Designing an antibody against the thioesterase THEM4

The binder covers a patch of neighbouring strands and a short loop on acyl-coenzyme A thioesterase THEM4 from an Armatimonadota bacterium. This surface mixes hydrophobic side chains with charged ones, and the binder is an antibody Fv.

Target sequence: MRAEFTPSQLHVGYDGVVHGGIIAALIDDALANIWFVRGQEALTAKIEVRFREEVRPGERLLISAHPTGAKAGLMTGRAEVARADGSIVAEGSGFLTVKGLS

Starting antibody: VH: EVQLVESGGGLVQPDGSLRLSCAVSGYSTDYFDVWNWIRQTPGKGLEWVASVFRSGSTLYNPSVKGRITISRDGSKNTFYLQMNSLRAEDTAVYYCAKLDILDMTIVLDVWGQGTLVTVSS VL: DIQLTQSPSSLSASVGDRVTITCRASKSVRFFGYEGLNWYQQKPGRAPKLLIYAASRLQSGVPSRFSGSGSGTDFTLTISSLQPEDFATYYCQQADDNSITFGQGTKVEIK

Folding the sequences together gives this model.
Amino acid sequence: MRAEFTPSQLHVGYDGVVHGGIIAALIDDALANIWFVRGQEALTAKIEVRFREEVRPGERLLISAHPTGAKAGLMTGRAEVARADGSIVAEGSGFLTVKGLS
Amino acid sequence: EVQLVESGGGLVQPDGSLRLSCAVSGYSTDYFDVWNWIRQTPGKGLEWVASVFRSGSTLYNPSVKGRITISRDGSKNTFYLQMNSLRAEDTAVYYCAKLDILDMTIVLDVWGQGTLVTVSS
Amino acid sequence: DIQLTQSPSSLSASVGDRVTITCRASKSVRFFGYEGLNWYQQKPGRAPKLLIYAASRLQSGVPSRFSGSGSGTDFTLTISSLQPEDFATYYCQQADDNSITFGQGTKVEIK
Repeated sequence: MRAEFTPSQLHVGYDGVVHGGIIAALIDDALANIWFVRGQEALTAKIEVRFREEVRPGERLLISAHPTGAKAGLMTGRAEVARADGSIVAEGSGFLTVKGLS
Repeated sequence: EVQLVESGGGLVQPDGSLRLSCAVSGYSTDYFDVWNWIRQTPGKGLEWVASVFRSGSTLYNPSVKGRITISRDGSKNTFYLQMNSLRAEDTAVYYCAKLDILDMTIVLDVWGQGTLVTVSS
Repeated sequence: DIQLTQSPSSLSASVGDRVTITCRASKSVRFFGYEGLNWYQQKPGRAPKLLIYAASRLQSGVPSRFSGSGSGTDFTLTISSLQPEDFATYYCQQADDNSITFGQGTKVEIK
């Protein structure tokens, strides 16, 4: 799974910085889409997000995610949010319940 | 307070069938938690048997696959273990347990008190 | 699947003793920067009770005399000063891709 997102002034939280909740939502969405592109519905059970750097509006963000396996039948994945220069602004890990789309 | 109560244990003959129930109170089985059966014998200790997810998906220990079915009835806030073709090695105390994720680790945070299943001729 | 081996299988100790129990995993249980190894206490006739999760984190309501340590494959549960209510069997536990696995247990008995 790969995607791009460029935040606007509408996504700013405090001090002209893109709200951490927006970055967390990008990670959650990316994790779920690992299975959606495989025709499977994924519901997040838990995520953990690590914020590394502040993001300003207008920065083009590259989002990627991949499966990392399973634990006790819960599917797992990892996601990253980076700038075009490769610097990591946030990363996340998650447990998801997955079933086929119906 | 979350409580899990097993029922349905007892004496059963080899190749027989038995259905265990786990009634859940103080917590909804419609949440995203995972529900489990764990069994215990003096010789083998604790052994995970099966899991059922809110979605209806299931997971089984290979040692019981094909003979045992786990299921959930959300309307009764209860989940079940249907055991068929029972063997002597299925003799155990059966616990139901709730799975949780603490610090990205898989735990069994709430357990019932157990129900004894005895398979004898 | 990952196998968990506890040592010793049993021990005898007196009230006030420092008790150490080990759990060895056949493969690393590290996951997302956490150690996926948990400890349970079981008293006779009762269900197991979670004591320690993520190798070293105390579950709510667990006395501070219990502690856990270790990483990767080698883990330790320590009781700093054994109390009468601590005589029980202790289990370690982890989860694989498609299973949940327990150690064989360590019984702590009165000397």

All structures and binding outcomes here are computational estimates, and none has been measured. Antibody residues carry H: or L: for the heavy or light chain and are numbered sequentially along each chain; residues without a prefix belong to the target. Each variant is compared with the parent sequence, the best design up to that point.

L:Val29, in CDR-L1, has no steady contact with the target. What does L:V29D do?

Result: Predicted binding is improved, and this variant becomes the parent sequence. L:Asp29 forms a salt bridge with Lys71, the likely source of the gain. Nearby, L:Phe31 reaches Ser93 and L:Phe32 gains contacts with Glu48 and Arg50, while the L:Ala95 backbone loses its hydrogen bond to Lys71.

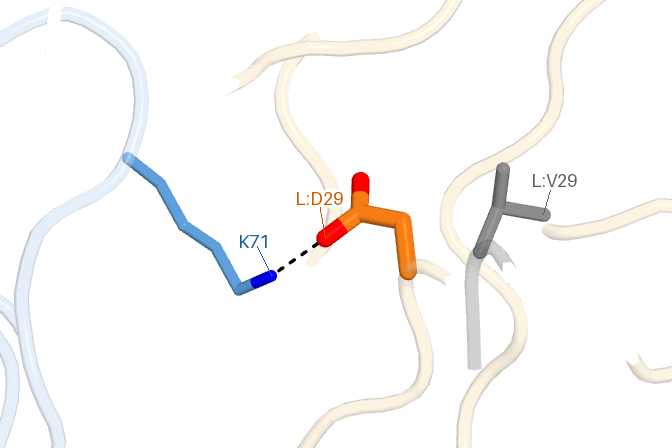
L:V29D beside Lys71, with the old side chain gray, the new one orange and the target blue. In every panel, a dashed line is a polar contact in that particular model; the text goes by what most predictions agree on, which may be fewer bonds.

H:Phe32, in CDR-H1, rests against Leu43 and Ala45. How does adding a hydroxyl with H:F32Y fare?

Result: The variant scores below its parent and is set aside. Tyrosine keeps Leu43 but loses Ala45, suggesting that the ring sits less snugly in this sequence context.

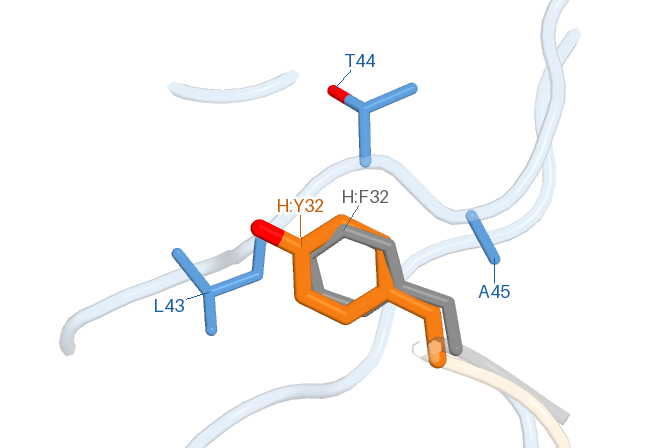
H:F32Y with Leu43, Thr44 and Ala45.

L:Asn98, in CDR-L3, only grazes the target loop at Ala72 and Gly73. What follows from L:N98P?

Result: Predicted binding is essentially unchanged, so the parent stays. Proline grazes the same residues, but neighbouring L:Asp97 loses its backbone hydrogen bonds to them. The contacts do not explain why this costs so little.

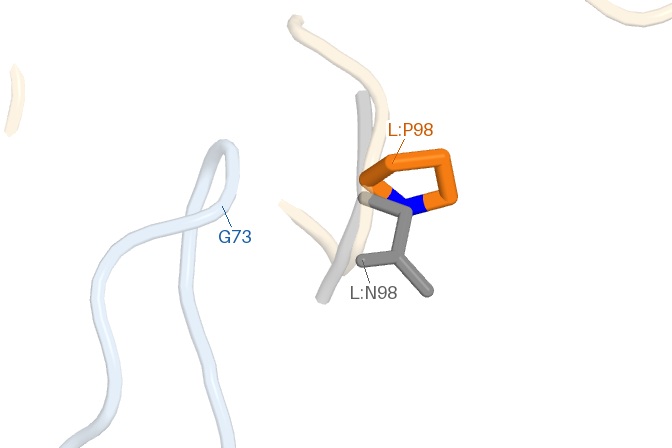
L:N98P near Gly73.

H:Val34 touches Leu74, H:Ser55 hydrogen-bonds to the Ser102 backbone, H:Leu59 meets Ala72, and L:Tyr34 lies against and hydrogen-bonds to Glu48. What happens with H:V34G, H:S55F, H:L59G and L:Y34S together?

Result: By the model, the variant is far less likely to bind, and it is dropped. No reliable binding arrangement emerges. Shrinking several contacting side chains while enlarging a small polar one plausibly spoils the fit, but no single substitution can be blamed.

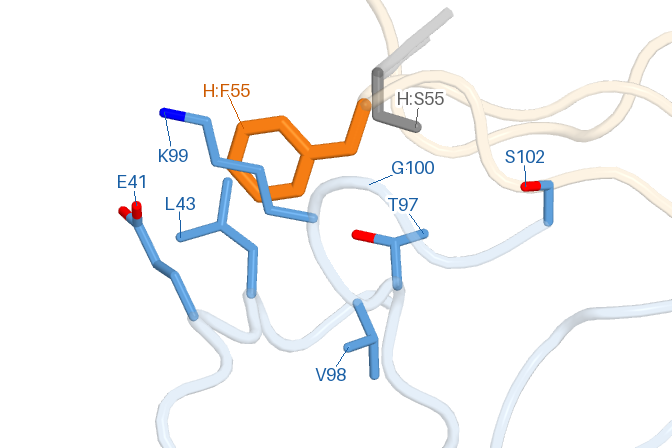
H:S55F with nearby target residues, including Val98, Lys99 and Ser102.

H:Met104, in CDR-H3, lies among Lys46, Glu48, Ser93 and Phe95. How does an aromatic ring compare, in H:M104F?

Result: Predicted binding is sharply reduced, and methionine stays. The model cannot place the variant with confidence. A flexible chain can probably follow this uneven strand surface in a way that a broad, rigid ring cannot.

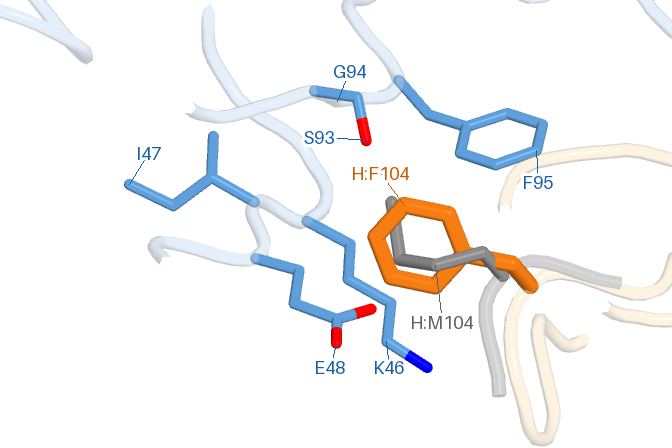
H:M104F among Lys46, Glu48, Ser93 and Phe95.

H:Leu99 brushes Ala72 and Leu74, H:Ile106 presses against Lys71 and Phe95, L:Tyr34 engages Glu48, and the L:Asp96 backbone hydrogen-bonds to that of Ala72. What comes of combining H:L99R, H:I106V, L:Y34M and L:D96Y?

Result: The combination is predicted to be very damaging and is discarded, with no trustworthy complex to inspect. Arginine brings charge toward hydrophobic residues, valine offers less bulk, and methionine lacks the tyrosine hydroxyl. These, or the new ring at L:96, could each contribute.

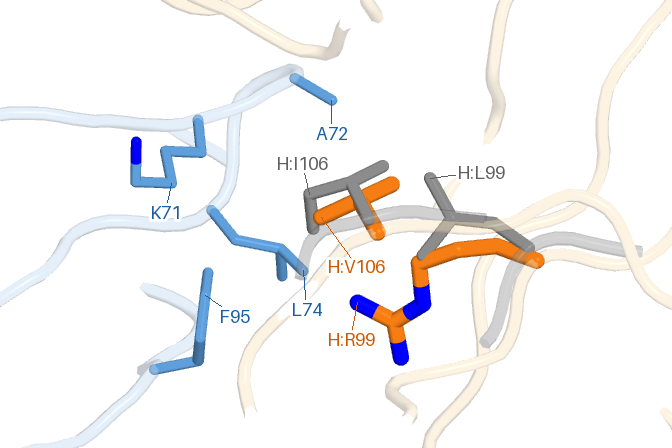
H:I106V and H:L99R overlaid on the parent pose, with Lys71, Ala72, Leu74 and Phe95.

L:Ala95, in CDR-L3, makes only glancing contact with Ala72. What is the effect of L:A95W?

Result: The variant scores far below its parent, so alanine remains. Its position on the target is unresolved. Tryptophan may crowd the target loop or the antibody's own loops: light contact need not mean spare room.

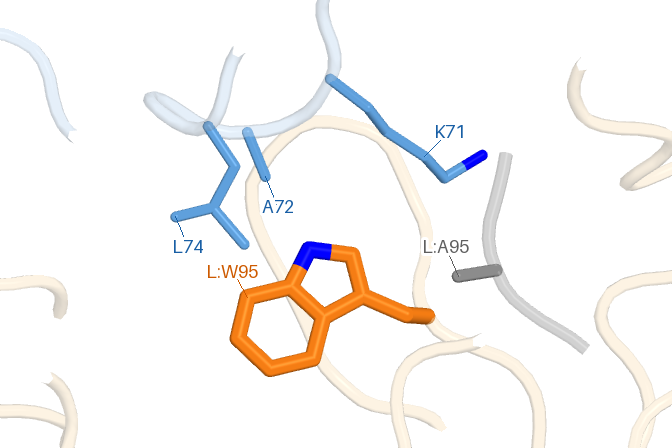
L:A95W near Lys71, Ala72 and Leu74.

Next door, L:Asp96 holds Ala72 through a hydrogen bond between their backbones. What if L:D96G removes the side chain?

Result: The substitution is predicted to be advantageous and enters the parent sequence. Glycine keeps the same bond, so the contacts do not explain the gain. Added backbone freedom or the removal of an unhelpful charge may be responsible.

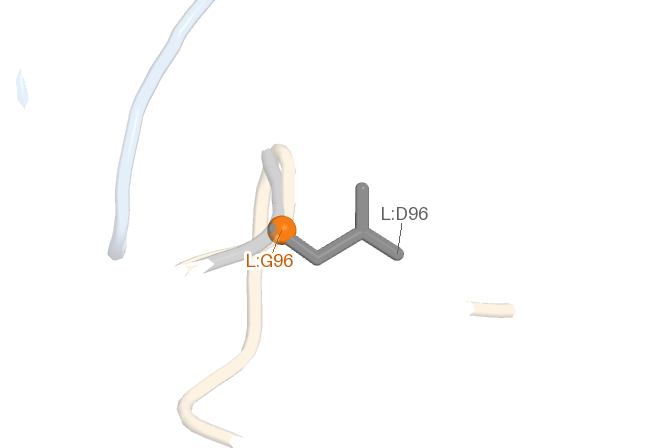
A close-up of L:D96G.

L:Gly96 now makes that bond to Ala72. How does a longer acidic side chain perform, in L:G96E?

Result: Predicted binding is reduced, and glycine is retained. The backbone bond persists, and H:Leu59 even gains contact with Ala72. With both acids scoring below glycine, this position seems to serve best through its backbone alone.

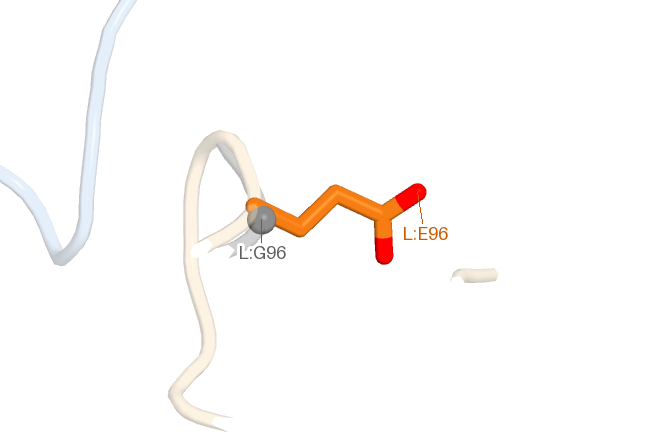
A close-up of L:G96E.

L:Phe32 spreads over Glu48, Arg50, Arg78, Gly92 and Ser93, with a backbone hydrogen bond to Arg50. What does a more polar ring do, in L:F32H?

Result: The substitution is predicted to be tolerated, without enough benefit to be adopted. Histidine covers less surface but lies against and hydrogen-bonds to Glu48 and Ser93. The new polar bonds may offset the lost contacts.

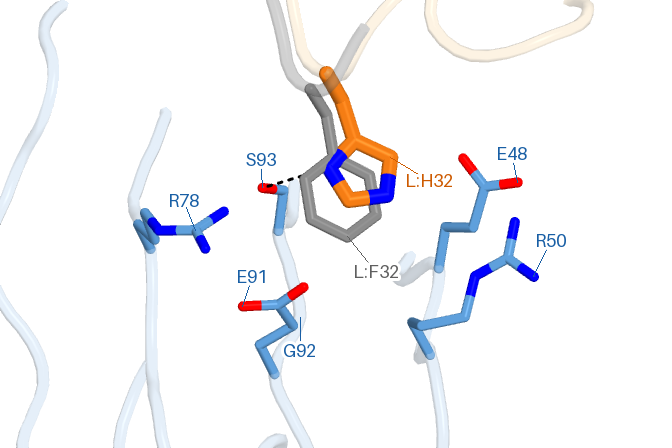
L:F32H with Glu48, Arg50, Arg78 and Ser93.

H:Leu59 skims Ala72 and Gly73, H:Leu102 skims Lys46, H:Ile106 contacts Lys71 and Phe95, and L:Asp29 pairs with Lys71. Where do H:L59F, H:L102F, H:I106V and L:D29I lead?

Result: Predicted binding falls steeply, and the parent stands. The model finds no dependable docking. Isoleucine cannot make the salt bridge, which is one plausible cost, but the added rings and the shorter side chain at H:106 may matter too.

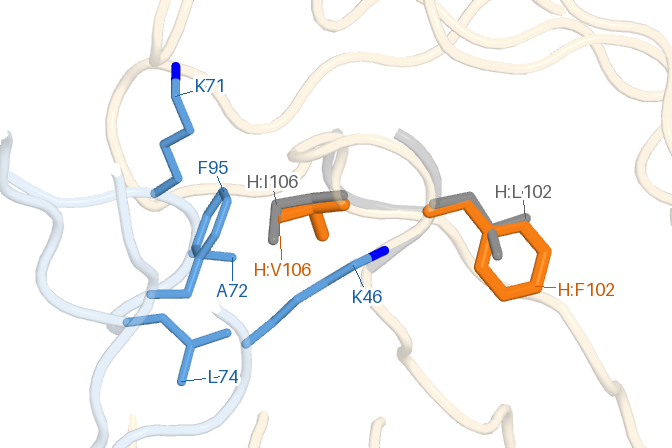
H:I106V and H:L102F overlaid on the parent pose, with Lys46, Lys71, Leu74 and Phe95.

H:Phe32 now touches Leu43, H:Ser55 and H:Ser57 in CDR-H2 have no steady target contact, and L:Phe31 lies on Lys71, Thr76, Ser93 and Phe95. What do H:F32Y, H:S55N, H:S57N and L:F31E do together?

Result: The variant is more likely to bind, by the model, and all four substitutions carry forward. H:Tyr32 touches Leu43 and Ala45, H:Asn55 hydrogen-bonds through backbone to Lys99, and H:Asn57 bonds to the Val98 backbone. L:Glu31 hydrogen-bonds to Thr68 while staying against Lys71, and L:Phe32 shifts from Glu48 and Arg50 toward Thr76, Gly77 and Gly94.

The added polar contacts may explain the gain, but credit belongs to the set. H:F32Y scored lower alone in an earlier parent, so it may depend on context or simply be carried by the others.

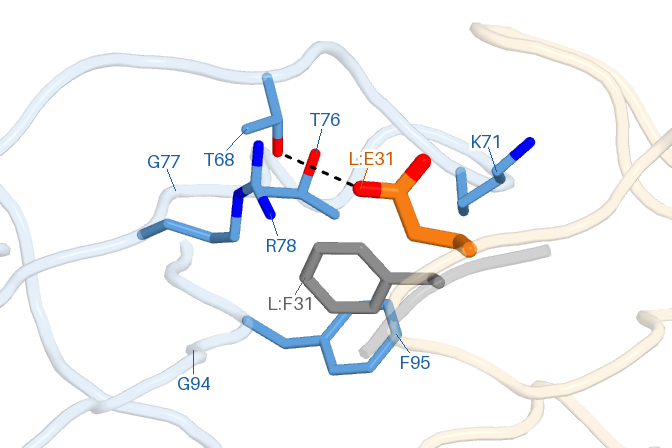
L:F31E with Thr68, Lys71, Thr76 and Phe95.

H:Gly56 has no stable contact, H:Leu99 brushes Ala72 and Leu74, and L:Asn98 brushes Ala72 and Gly73, whose backbones hydrogen-bond to that of L:Asp97. How do H:G56T, H:L99I, L:D97Y and L:N98K fare as a group?

Result: They score far below the parent and are left behind. L:Tyr97 keeps the backbone bonds and adds Gly69 and Ala70, L:Lys98 reaches Ser102, and H:Leu59 settles on Ala72. H:Thr56 grazes Lys99, while H:Ile99 grazes only Ala72. However, H:Asn55 loses its bond to Lys99 and H:Ile101 leaves Leu74. These losses may contribute, though they hardly explain so large a drop.

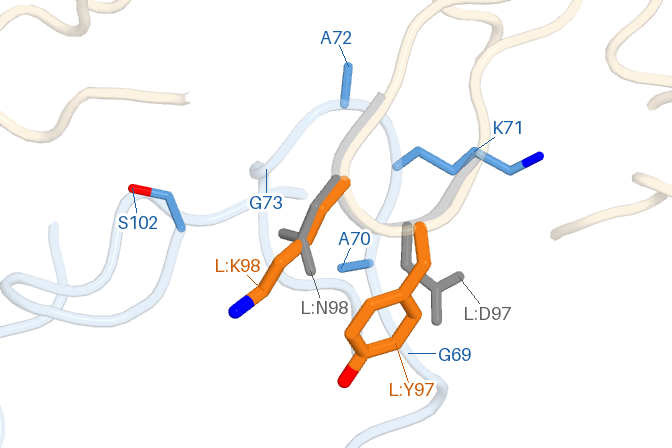
L:D97Y and L:N98K with the Gly69 to Gly73 stretch and Ser102.

H:Leu102, in CDR-H3, just reaches Lys46. What does a positive charge do there, in H:L102R?

Result: Predicted binding is about the same, and leucine stays. Arginine also has only marginal contact with Lys46, so its charge can probably point into solvent.

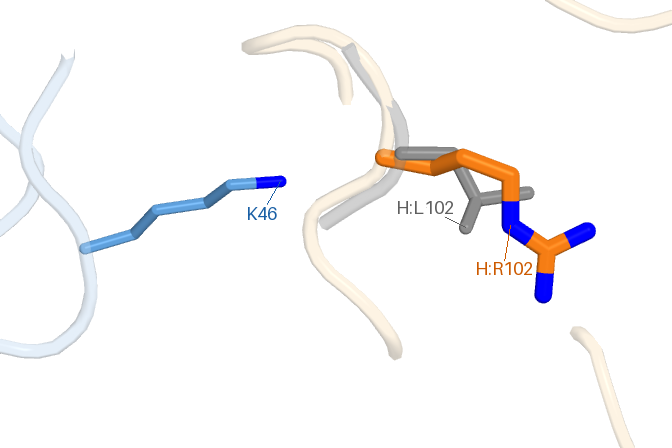
H:L102R near Lys46.

H:Asp33, in CDR-H1, forms no lasting target contact. What comes of lengthening it with H:D33E?

Result: The variant scores level with its parent and is not kept. Glutamate finds no steady partner either, which likely explains the indifference. Elsewhere, H:Phe53 gains Thr97 and H:Asn55 loses its bond to Lys99.

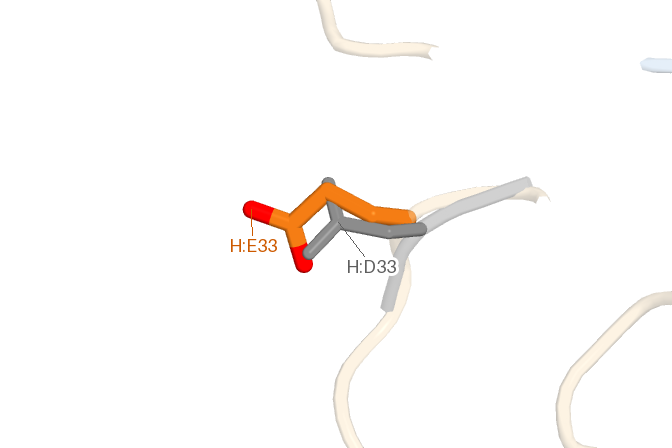
A close-up of H:D33E.

H:Ile106, in CDR-H3, sits against Lys71 and Phe95. How does H:I106H compare?

Result: The substitution is predicted to be severely damaging, so isoleucine remains. No convincing complex is modelled. A flat, polar ring probably fits poorly against phenylalanine and the hydrocarbon stem of lysine. Both variants containing valine here also scored far lower, though each carried other changes.

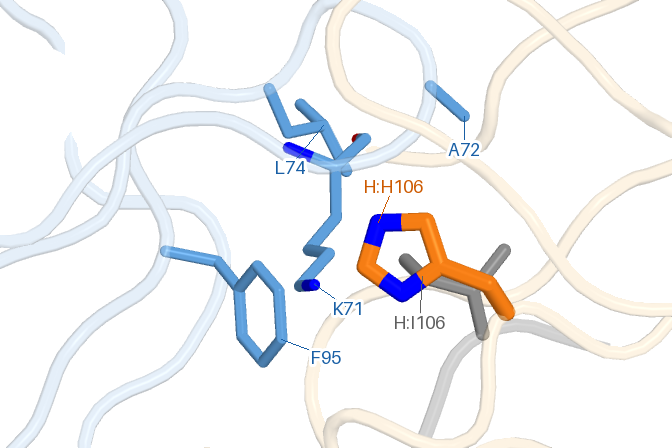
H:I106H overlaid on the parent pose, with Lys71, Ala72, Leu74 and Phe95.

H:Thr29, in CDR-H1, has no regular contact with the target. What does removing a methyl group with H:T29S do?

Result: Predicted binding is little changed, and the parent is kept. Serine likewise makes no steady contact. H:Tyr32 loses Leu43 and H:Val34 loses Leu74, suggesting some latitude in how this loop sits.

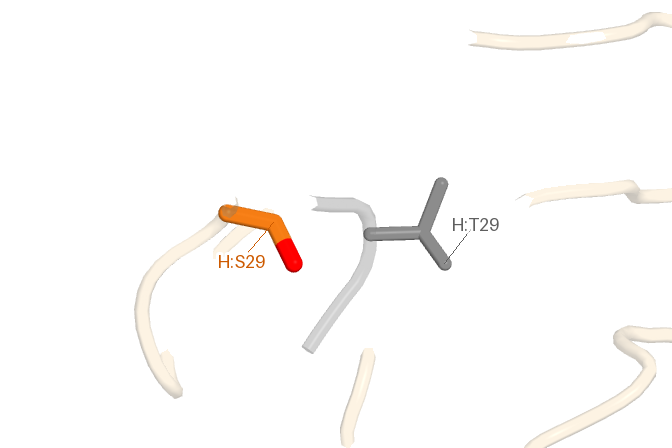
H:T29S, with the parent overlaid on the variant's pose.

H:Leu59, in CDR-H2, lightly touches Ala72 and Gly73. What happens with the more flexible H:L59M?

Result: The substitution is predicted to be tolerated but is not adopted. Methionine lies more firmly on both residues, while H:Asn55 loses its Lys99 bond, H:Ile106 leaves Lys71 and L:Ile100 leaves Ala72. Gains and losses may roughly cancel.

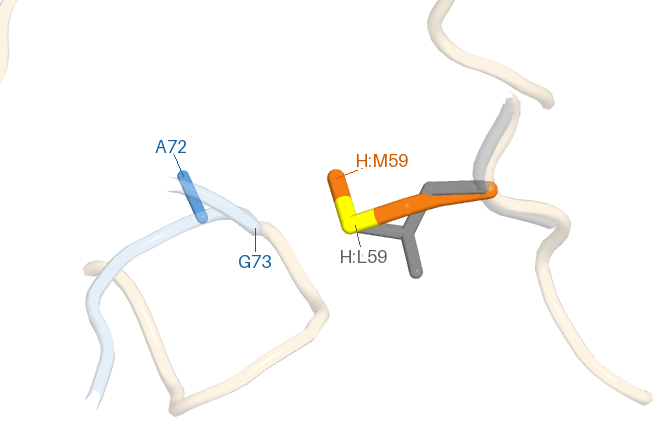
L59M in the heavy chain, beside Ala72 and Gly73.

The best design overall carries L:V29D, L:D96G, H:F32Y, H:S55N, H:S57N and L:F31E. Its predicted binding is far better than that of the starting antibody, although confidence in the modelled interface is only moderate.

Final antibody: VH: EVQLVESGGGLVQPDGSLRLSCAVSGYSTDYYDVWNWIRQTPGKGLEWVASVFRNGNTLYNPSVKGRITISRDGSKNTFYLQMNSLRAEDTAVYYCAKLDILDMTIVLDVWGQGTLVTVSS VL: DIQLTQSPSSLSASVGDRVTITCRASKSDREFGYEGLNWYQQKPGRAPKLLIYAASRLQSGVPSRFSGSGSGTDFTLTISSLQPEDFATYYCQQAGDNSITFGQGTKVEIK

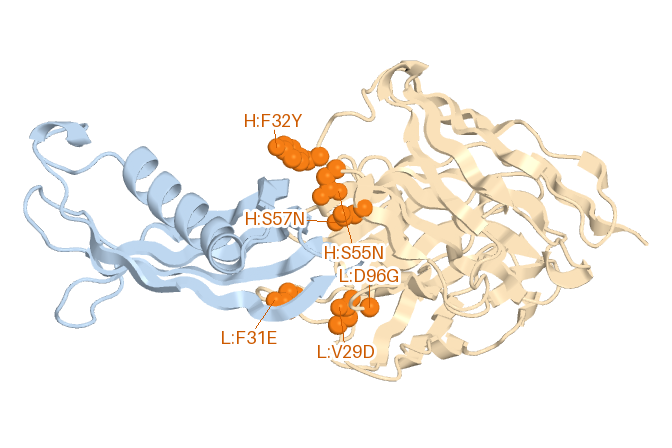
The final complex, with the target pale blue, the antibody pale orange and side chains that differ from the start as orange spheres.

What does this target want from a binder? The predictions favor a hydrophobic centre in which H:Ile101, H:Met104 and H:Ile106 surround Phe95, with a flexible side chain at H:104 and an aliphatic one at H:106. H:Val34 and H:Phe53 cover Leu74, and H:Tyr32 covers Leu43 and Ala45. CDR-L3 holds the Ala72 and Gly73 loop through backbone hydrogen bonds, and scores best with small residues: alanine at L:95 and glycine at L:96.

Around that centre, the predictions favor polar partners, most clearly an acid at L:29 for Lys71. L:Glu31 at Thr68, H:Asn55 at Lys99 and H:Asn57 at Val98 are supported only as part of a combined change. L:Tyr34 supplies a hydrogen bond to Glu48, and L:32 accepts either phenylalanine or histidine. The model tolerates the single substitutions tried at H:29, H:33, H:59, H:102 and L:98, without clear gain. It argues against phenylalanine at H:104, histidine at H:106, tryptophan at L:95 and an acid at L:96.